Interviewer: How does a binder grip a beta sheet where greasy leucines lie among charged side chains, which are costly to bury without partners? That is the problem at this site on a DUF930 domain-containing protein from Hyphomicrobiales.

The target sequence is: MRLKKLIVIAGLAIACSEQAATALTDDKLNGQLLKLDPATRLEQTCDTEVMMRINEENKDFKVDKVIAYSLSEPTVSDNLIRAPGAVLRSHGNWYRLSFLCETGPRHLDAHKLQYKIGPVIPREEWTQYYLYD

The starting nanobody is: QVKLQESGGGLVQPGGSLRLSCASSVPISSFYLMGWYRQAPGKQRELVAGIFNDGGTYYADSVKGRFTISRDDAKNTVFLQMNSLTTEDTAVYYCNADIFTDDGMEEYWGQGTQVTVSS

Predicted structure:
């Protein structure tokens, strides 16, 4: 299960295998994304990108889930999602999240991403937002 | 206090052009994304065009090649040049701006300006 994450994220640290592994991983990921309808693909790509970016930029976080619509509905255009009422889960806690993400026209990669991590969501509020774990 | 003021709407014949302006009460460099939404009667509001703080642009497929968004930071103004207009472009056009603050993403809206494309 986590083998594909390690291959996608790190590539093994050998220059030629890193380049070849990255190309194959990108084609395989793109093939999986293309099976989704366009709106779902946009959300999946953006949720994944914001999760990866937060984990790269904030070493105190280990985000393992992003939900774009928990606190309010996002605004979705052709290849742009504006999610002021998103949430993330890190180390068993839920946090407020706002993000804006633009993808390419096929929704396979993020071109623009801005986010803000908000405060932790108190556990007594989880039920009203359908949050668990 | 952020205020956005649209101008430039009106009545135009099919094939004509209009230029919308959105003046901001604060420097437009403060916003991550400024843009134009439109809403026709009975329809959902849709993003038509946007311009990011780095100058990158976004266009809905329905307006690509006909509409151009631009900004003038010295005038605190964003413009939408609309060419080759059709009756399907008839809507109220709203200026919108997004900013990221310590409290998350905040959005601001103008009051809207009517664009009517009619023979």
């Amino acid at each position: 299960m986590r083998l594909k994450k390690l291959i996608v994220i790190a590539g093994l640290a050998i220059a030629c295998s890193e380049q070849a592994a990255t190309a194959l991983t990108d084609d395989k990921l793109n093939g999986q994304l293309l099976k989704l309808d366009p709106a779902t693909r946009l959300e999946q790509t953006c949720d994944t990108e914001v999760m990866m970016r937060i984990n790269e930029e904030n070493k105190d976080f280990k985000v393992d889930k992003v939900i774009a619509y928990s606190l309010s509905e996002p605004t979705v255009s052709d290849n742009l999602i504006r999610a002021p009422g998103a949430v993330l889960r890190s180390h068993g806690n839920w946090y407020r999240l706002s993000f804006l993400c633009e993808t390419g026209p096929r929704h396979l990669d993020a071109h623009k991403l801005q986010y803000k991590i908000g405060p932790v969501i108190p556990r007594e509020e989880w039920t009203q937002y359908y949050l668990y774990d | 206090q952020v205020k956005l003021q649209e101008s430039g709407g009106g009545l135009v014949q099919p094939g004509g052009s209009l230029r919308l302006s959105c003046a901001s009460s604060v420097p437009i460099s403060s916003f991550y994304l400024m843009g134009w939404y439109r809403q026709a009667p009975g329809k959902q509001r849709e993003l038509v065009a946007g311009i990011f703080n780095d100058g990158g642009t976004y266009y809905a497929d329905s307006v690509k090649g006909r509409f151009t968004i631009s900004r003038d930071d010295a005038k605190n103004t964003v413009f939408l040049q609309m060419n080759s207009l059709t009756t399907e472009d008839t809507a109220v056009y709203y200026c919108n701006a997004d900013i990221f603050t310590d409290d998350g993403m905040e959005e601001y809206w103008g009051q809207g300006t009517q664009v009517t494309v009619s023979s």

Designer: All the structures here are computer models, and the binding outcomes are predicted from them, not measured. Each design is compared with the baseline, the best design so far. Numbering runs sequentially along each chain, with no antibody scheme.

Interviewer: What comes of Y to W at position 58 in CDR2, with F to Q at position 100 in CDR3?

Designer: Predicted affinity decreases sharply. Binder F100 lies against the target's S98, F99, L100, Q114 and Y115, whereas glutamine only hydrogen bonds to S98 and touches K116. W58 trades a hydrogen bond to the target's D78 backbone for one to N79, and the pose shifts. Lost aromatic packing is a plausible cause, but either change could contribute.

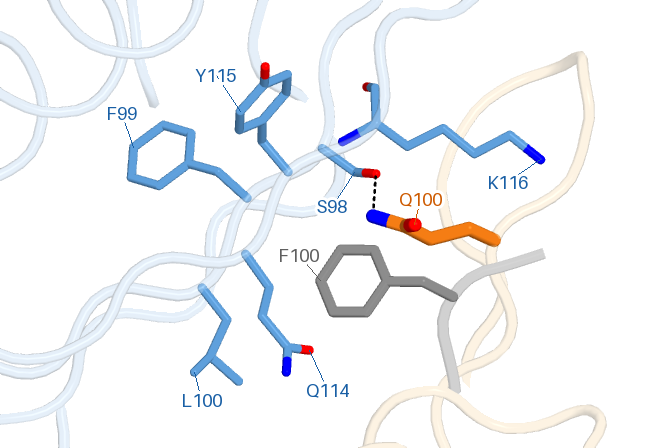
F to Q at position 100, with the old side chain gray, the new one orange, and target residues including S98, L100 and Y115 blue. The close-ups each come from a single predicted structure, whose polar contacts are dashed; the text counts only contacts that most of the models share.

Interviewer: And G to L at position 56 in CDR2, with T to V at position 101 in CDR3?

Designer: There is a large decrease in predicted affinity. The original residues only graze the target's K112 and K116. Now the binder docks differently, with L56 against target Y129 and the V101 backbone hydrogen bonded to target R82. Those new contacts don't explain the loss.

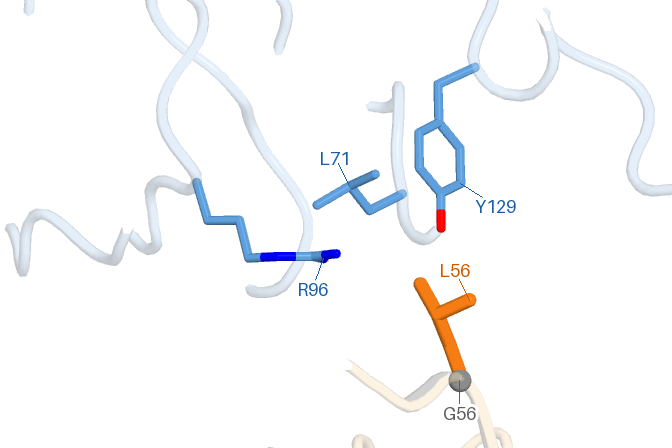
G to L at position 56 near target L71, R96 and Y129, with the old binder overlaid on the new pose.

Interviewer: Within CDR3, what about D to G at position 102 and M to F at position 105?

Designer: Predicted affinity decreases steeply. In the baseline, D102 forms a salt bridge with target K116, and M105 nestles against target R82, P84 and L100. This design cannot be placed reliably, so the lost charge, a looser loop and a bulky ring are only possible explanations.

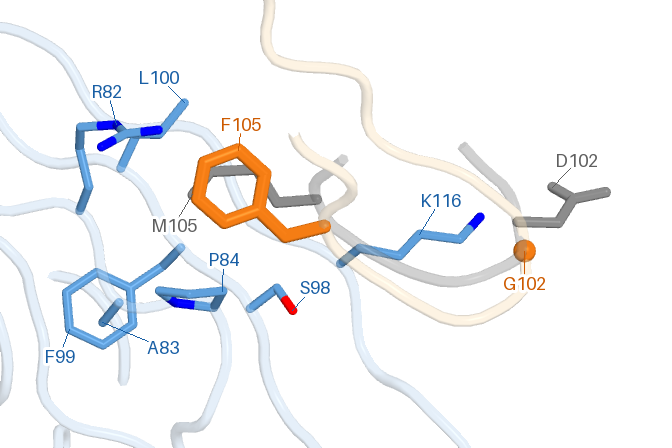
M to F at position 105 and D to G at position 102, with target R82, P84, L100 and K116.

Interviewer: How does N to V at position 96, at the base of CDR3, fare?

Designer: Predicted affinity is essentially unchanged. Both side chains only brush target R82, although binder Y37 now leans on that arginine. The starting design remains the baseline.

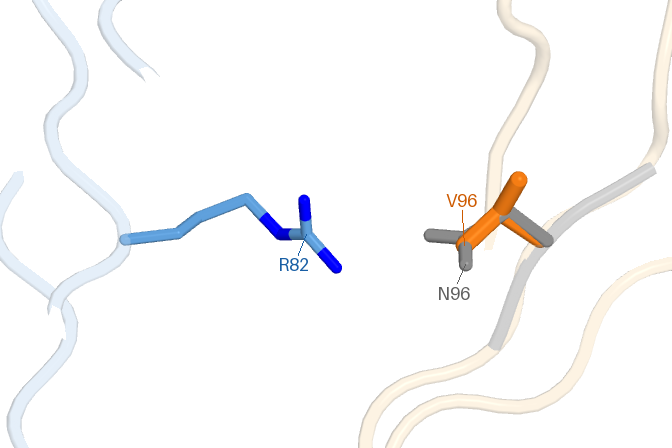
N to V at position 96 beside target R82.

Interviewer: Suppose CDR2 takes F to M at position 52 and Y to F at position 58?

Designer: That greatly decreases predicted affinity. The binder adopts another pose, in which position 52 leaves the target's E102 and K112, while F58 moves from the S77 to N79 stretch onto a patch including L80, L100 and E102. The new contacts evidently don't compensate, and neither change can be blamed alone.

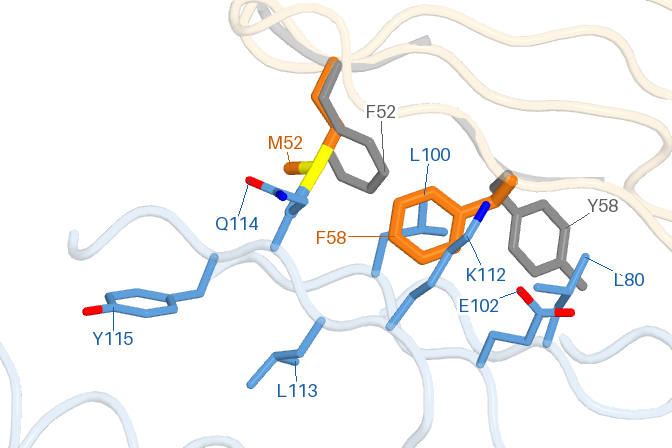
Y to F at position 58 and F to M at position 52 near target L80, L100, E102 and K112, with the old binder overlaid on the new pose.

Interviewer: What does D to E at position 98 in CDR3 do?

Designer: Predicted affinity decreases by a wide margin. The salt bridge to target R82 survives, but binder L33 loses target L100, and binder Y58 loses target D78 and N79. The extra methylene probably preserves the charge pair at the expense of the surrounding fit.

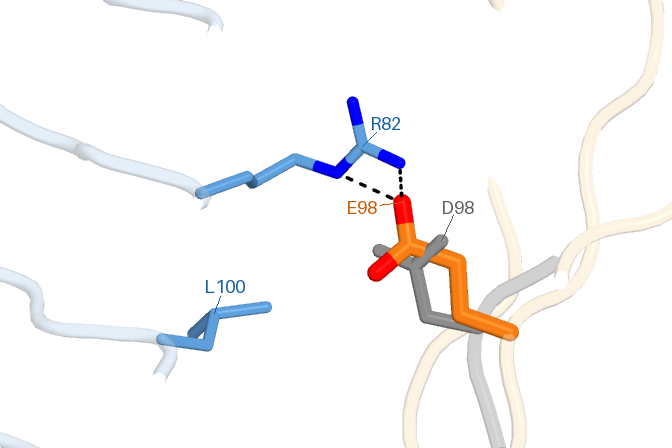
D to E at position 98, with target R82 and L100.

Interviewer: And L to F at position 33 in CDR1?

Designer: Predicted affinity holds about level. The ring keeps leucine's contact with target L100 and also reaches L80. This hydrophobic patch seems to tolerate the added bulk without rewarding it, so the baseline keeps L33.

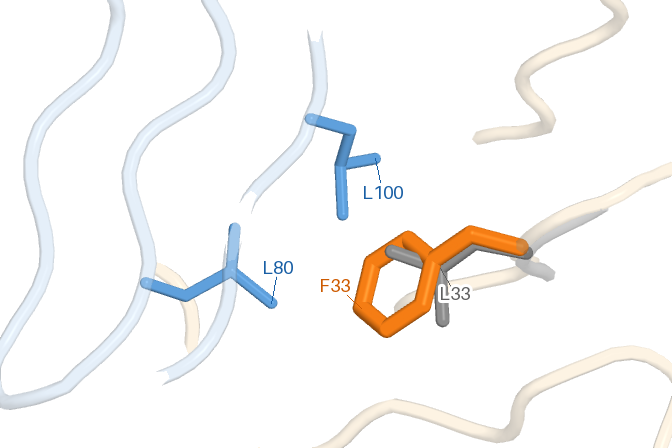
L to F at position 33, with target L80 and L100.

Interviewer: What happens with Y to F at position 58 and D to E at position 102?

Designer: Predicted affinity increases. Without its hydroxyl, residue 58 gives up the hydrogen bond to the target's D78 backbone and rests against target E102. The binder's own E102 hardly reaches target K116. Binder Y32 gains a hydrogen bond to the target's L113 backbone, L33 gains target L80, and binder D61 loses both a hydrogen bond and a like-charge encounter with target D78. Better overall seating may explain the gain, though neither change is isolated. Both enter the baseline.

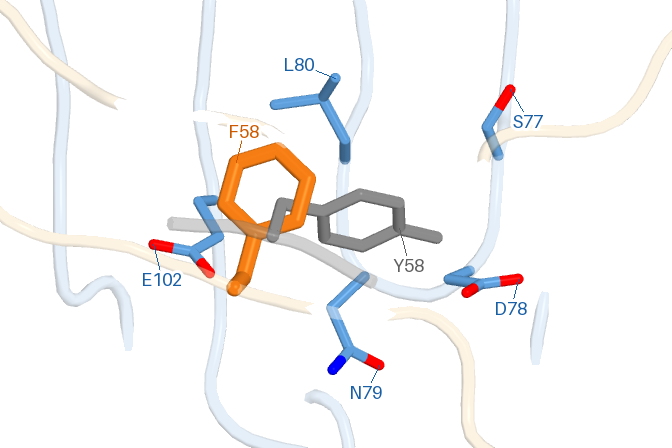
Y to F at position 58, with target S77, D78, N79 and E102.

Interviewer: From there, what about F to Y at position 58 with D to V at position 98?

Designer: The pair decreases predicted affinity. Tyrosine only skims the target where phenylalanine rests on E102, and the recent contacts with target L113 and L80 disappear. Valine cannot replace aspartate's salt bridge to target R82. Both losses could matter.

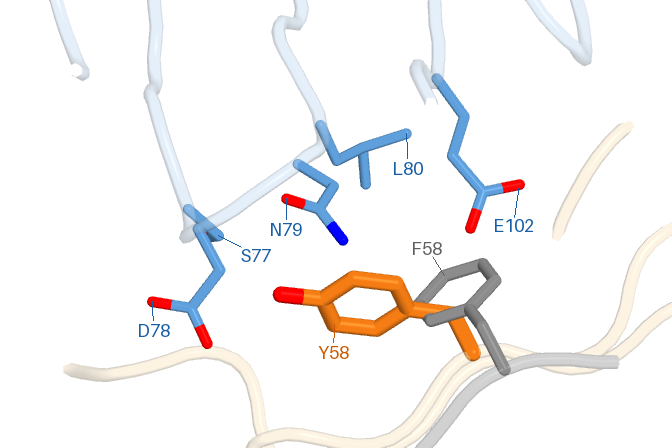
F to Y at position 58, with target S77, D78, N79 and E102.

Interviewer: How about L to I at position 33?

Designer: Predicted affinity decreases. Isoleucine keeps target L80 but lets go of L100, and the binder's framework Y37 loses its hydrogen bond to target R82. Since phenylalanine is tolerated here in the starting design, branching close to the backbone may be the difficulty.

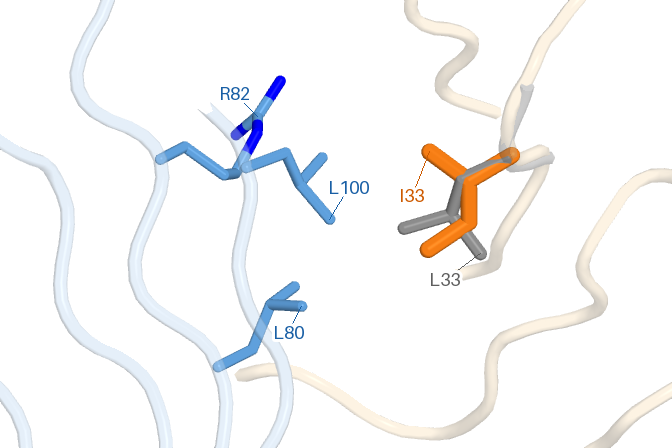
L to I at position 33, with target L80, R82 and L100.

Interviewer: What follows from F to R at position 52 and E to S at position 102?

Designer: A large decrease in predicted affinity, with no dependable binding geometry. Baseline F52 lies along target E102 and K112, so arginine might meet repulsion from the lysine as well as attraction to the glutamate. Serine also removes a negative charge near target K116. Both explanations are tentative.

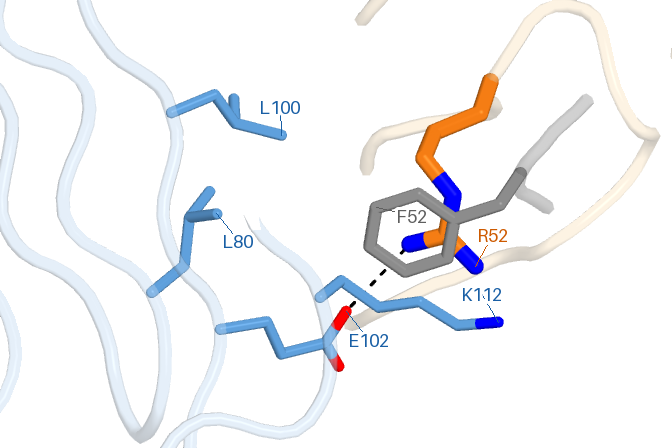
F to R at position 52, with target L100, E102 and K112.

Interviewer: And F to I at position 100 by itself?

Designer: Predicted affinity decreases severely, and the binder's placement becomes uncertain. Phenylalanine spans two target strands, from S98 through L100 across to Q114 and Y115. Isoleucine is also hydrophobic, so the broad, flat ring is probably what this surface needs, which fits the earlier design containing glutamine.

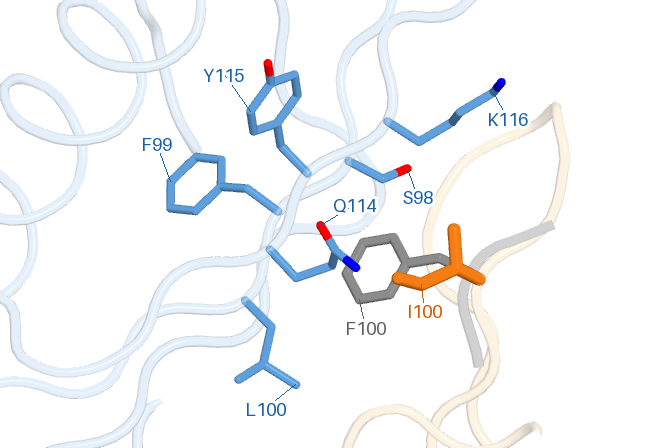
F to I at position 100 near target F99, L100, Q114 and Y115, with the variant overlaid on the earlier pose.

Interviewer: What is the result of M to L at position 105?

Designer: An increase in predicted affinity. Leucine retains methionine's contacts with target R82, P84 and L100, along with the backbone hydrogen bond to S98. Nearby, binder F100 exchanges target S98 for K116, and binder E107 settles against target R82. A less flexible side chain may fill the same space at lower entropic cost. L105 joins the baseline.

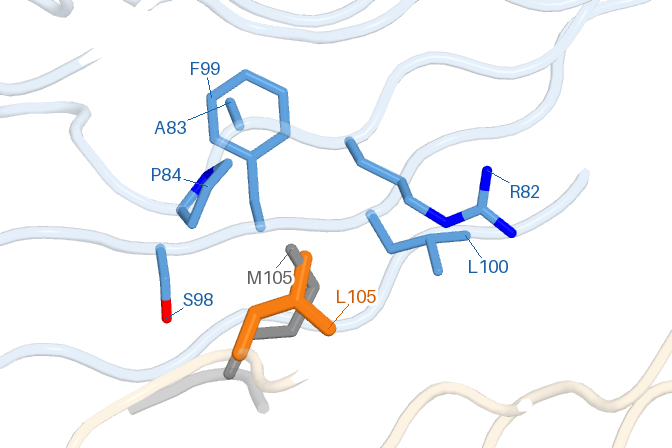
M to L at position 105, with target R82, P84, S98 and L100.

Interviewer: And L to S at position 105?

Designer: Predicted affinity decreases sharply. Serine hydrogen bonds to the target's S98 and P84 backbone, but leucine's nonpolar contacts vanish and the binder shifts. Polar bonds apparently cannot make up for leaving this space unfilled.

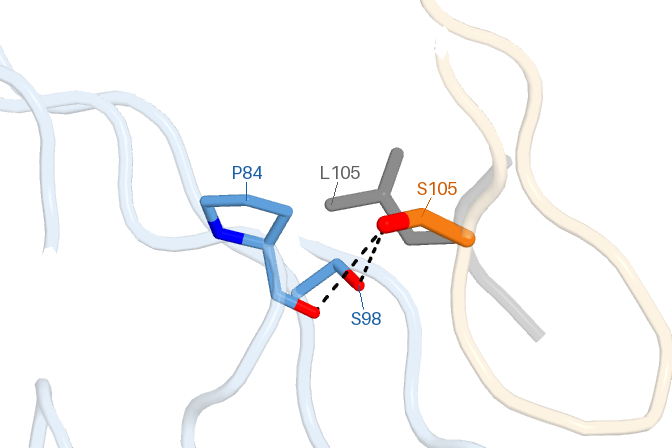
L to S at position 105 near target P84 and S98, with the old binder overlaid on the new pose.

Interviewer: What about L to F at position 33 together with F to Y at position 52?

Designer: Here predicted affinity decreases. F33 still covers target L80 and L100, while Y52 reaches L100 and hydrogen bonds to target E102. However, binder D98 and L105 lose target L100, and binder D61 again approaches the like-charged target D78. These costs may outweigh the new bond. Tyrosine isn't necessarily responsible, since F33's neutral result comes from a different baseline.

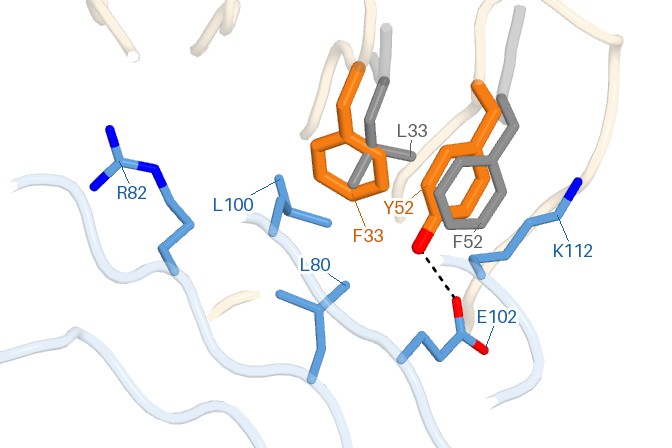
F to Y at position 52 and L to F at position 33, with target L80, L100, E102 and K112.

Interviewer: Which design is best overall?

Designer: The one carrying Y to F at position 58, D to E at position 102 and M to L at position 105. Its predicted affinity increases greatly over the start. Its interface is modeled with confidence, and here binder E102 does form a salt bridge with target K116.

Its sequence is: QVKLQESGGGLVQPGGSLRLSCASSVPISSFYLMGWYRQAPGKQRELVAGIFNDGGTFYADSVKGRFTISRDDAKNTVFLQMNSLTTEDTAVYYCNADIFTEDGLEEYWGQGTQVTVSS

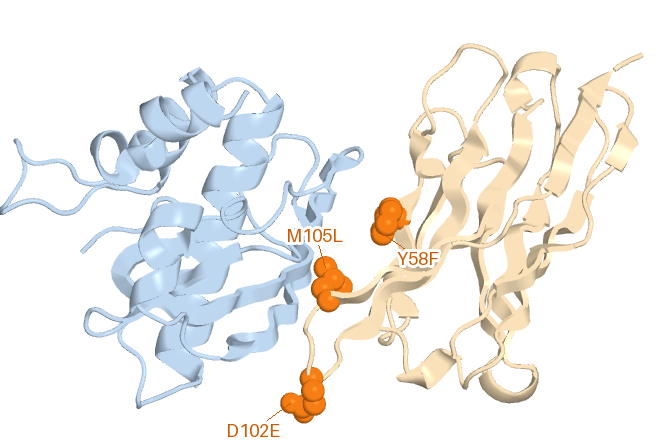
The whole final complex, with the target pale blue, the binder pale orange and the side chains changed from the start as orange spheres.

Interviewer: So what does this target want from a binder?

Designer: The predictions favor closely fitted hydrophobic cover around target L100. On the binder, that means a flat aromatic ring at 100, leucine at 105 and leucine at 33, with Y32 alongside. Phenylalanines at 52 and 58 lie against target E102, though the evidence for each comes from paired changes.

Around that core, the favored design meets the target's positive charges with acids: binder D98 and E107 for R82, D54 for K112, and the binder's E102 for K116. Reach appears to matter as well as charge, since position 98 prefers aspartate to glutamate.

The predictions argue against isoleucine at 33 or 100 and a small polar residue at 105. They also suggest caution with any new hydrogen bond that comes at the expense of hydrophobic fit.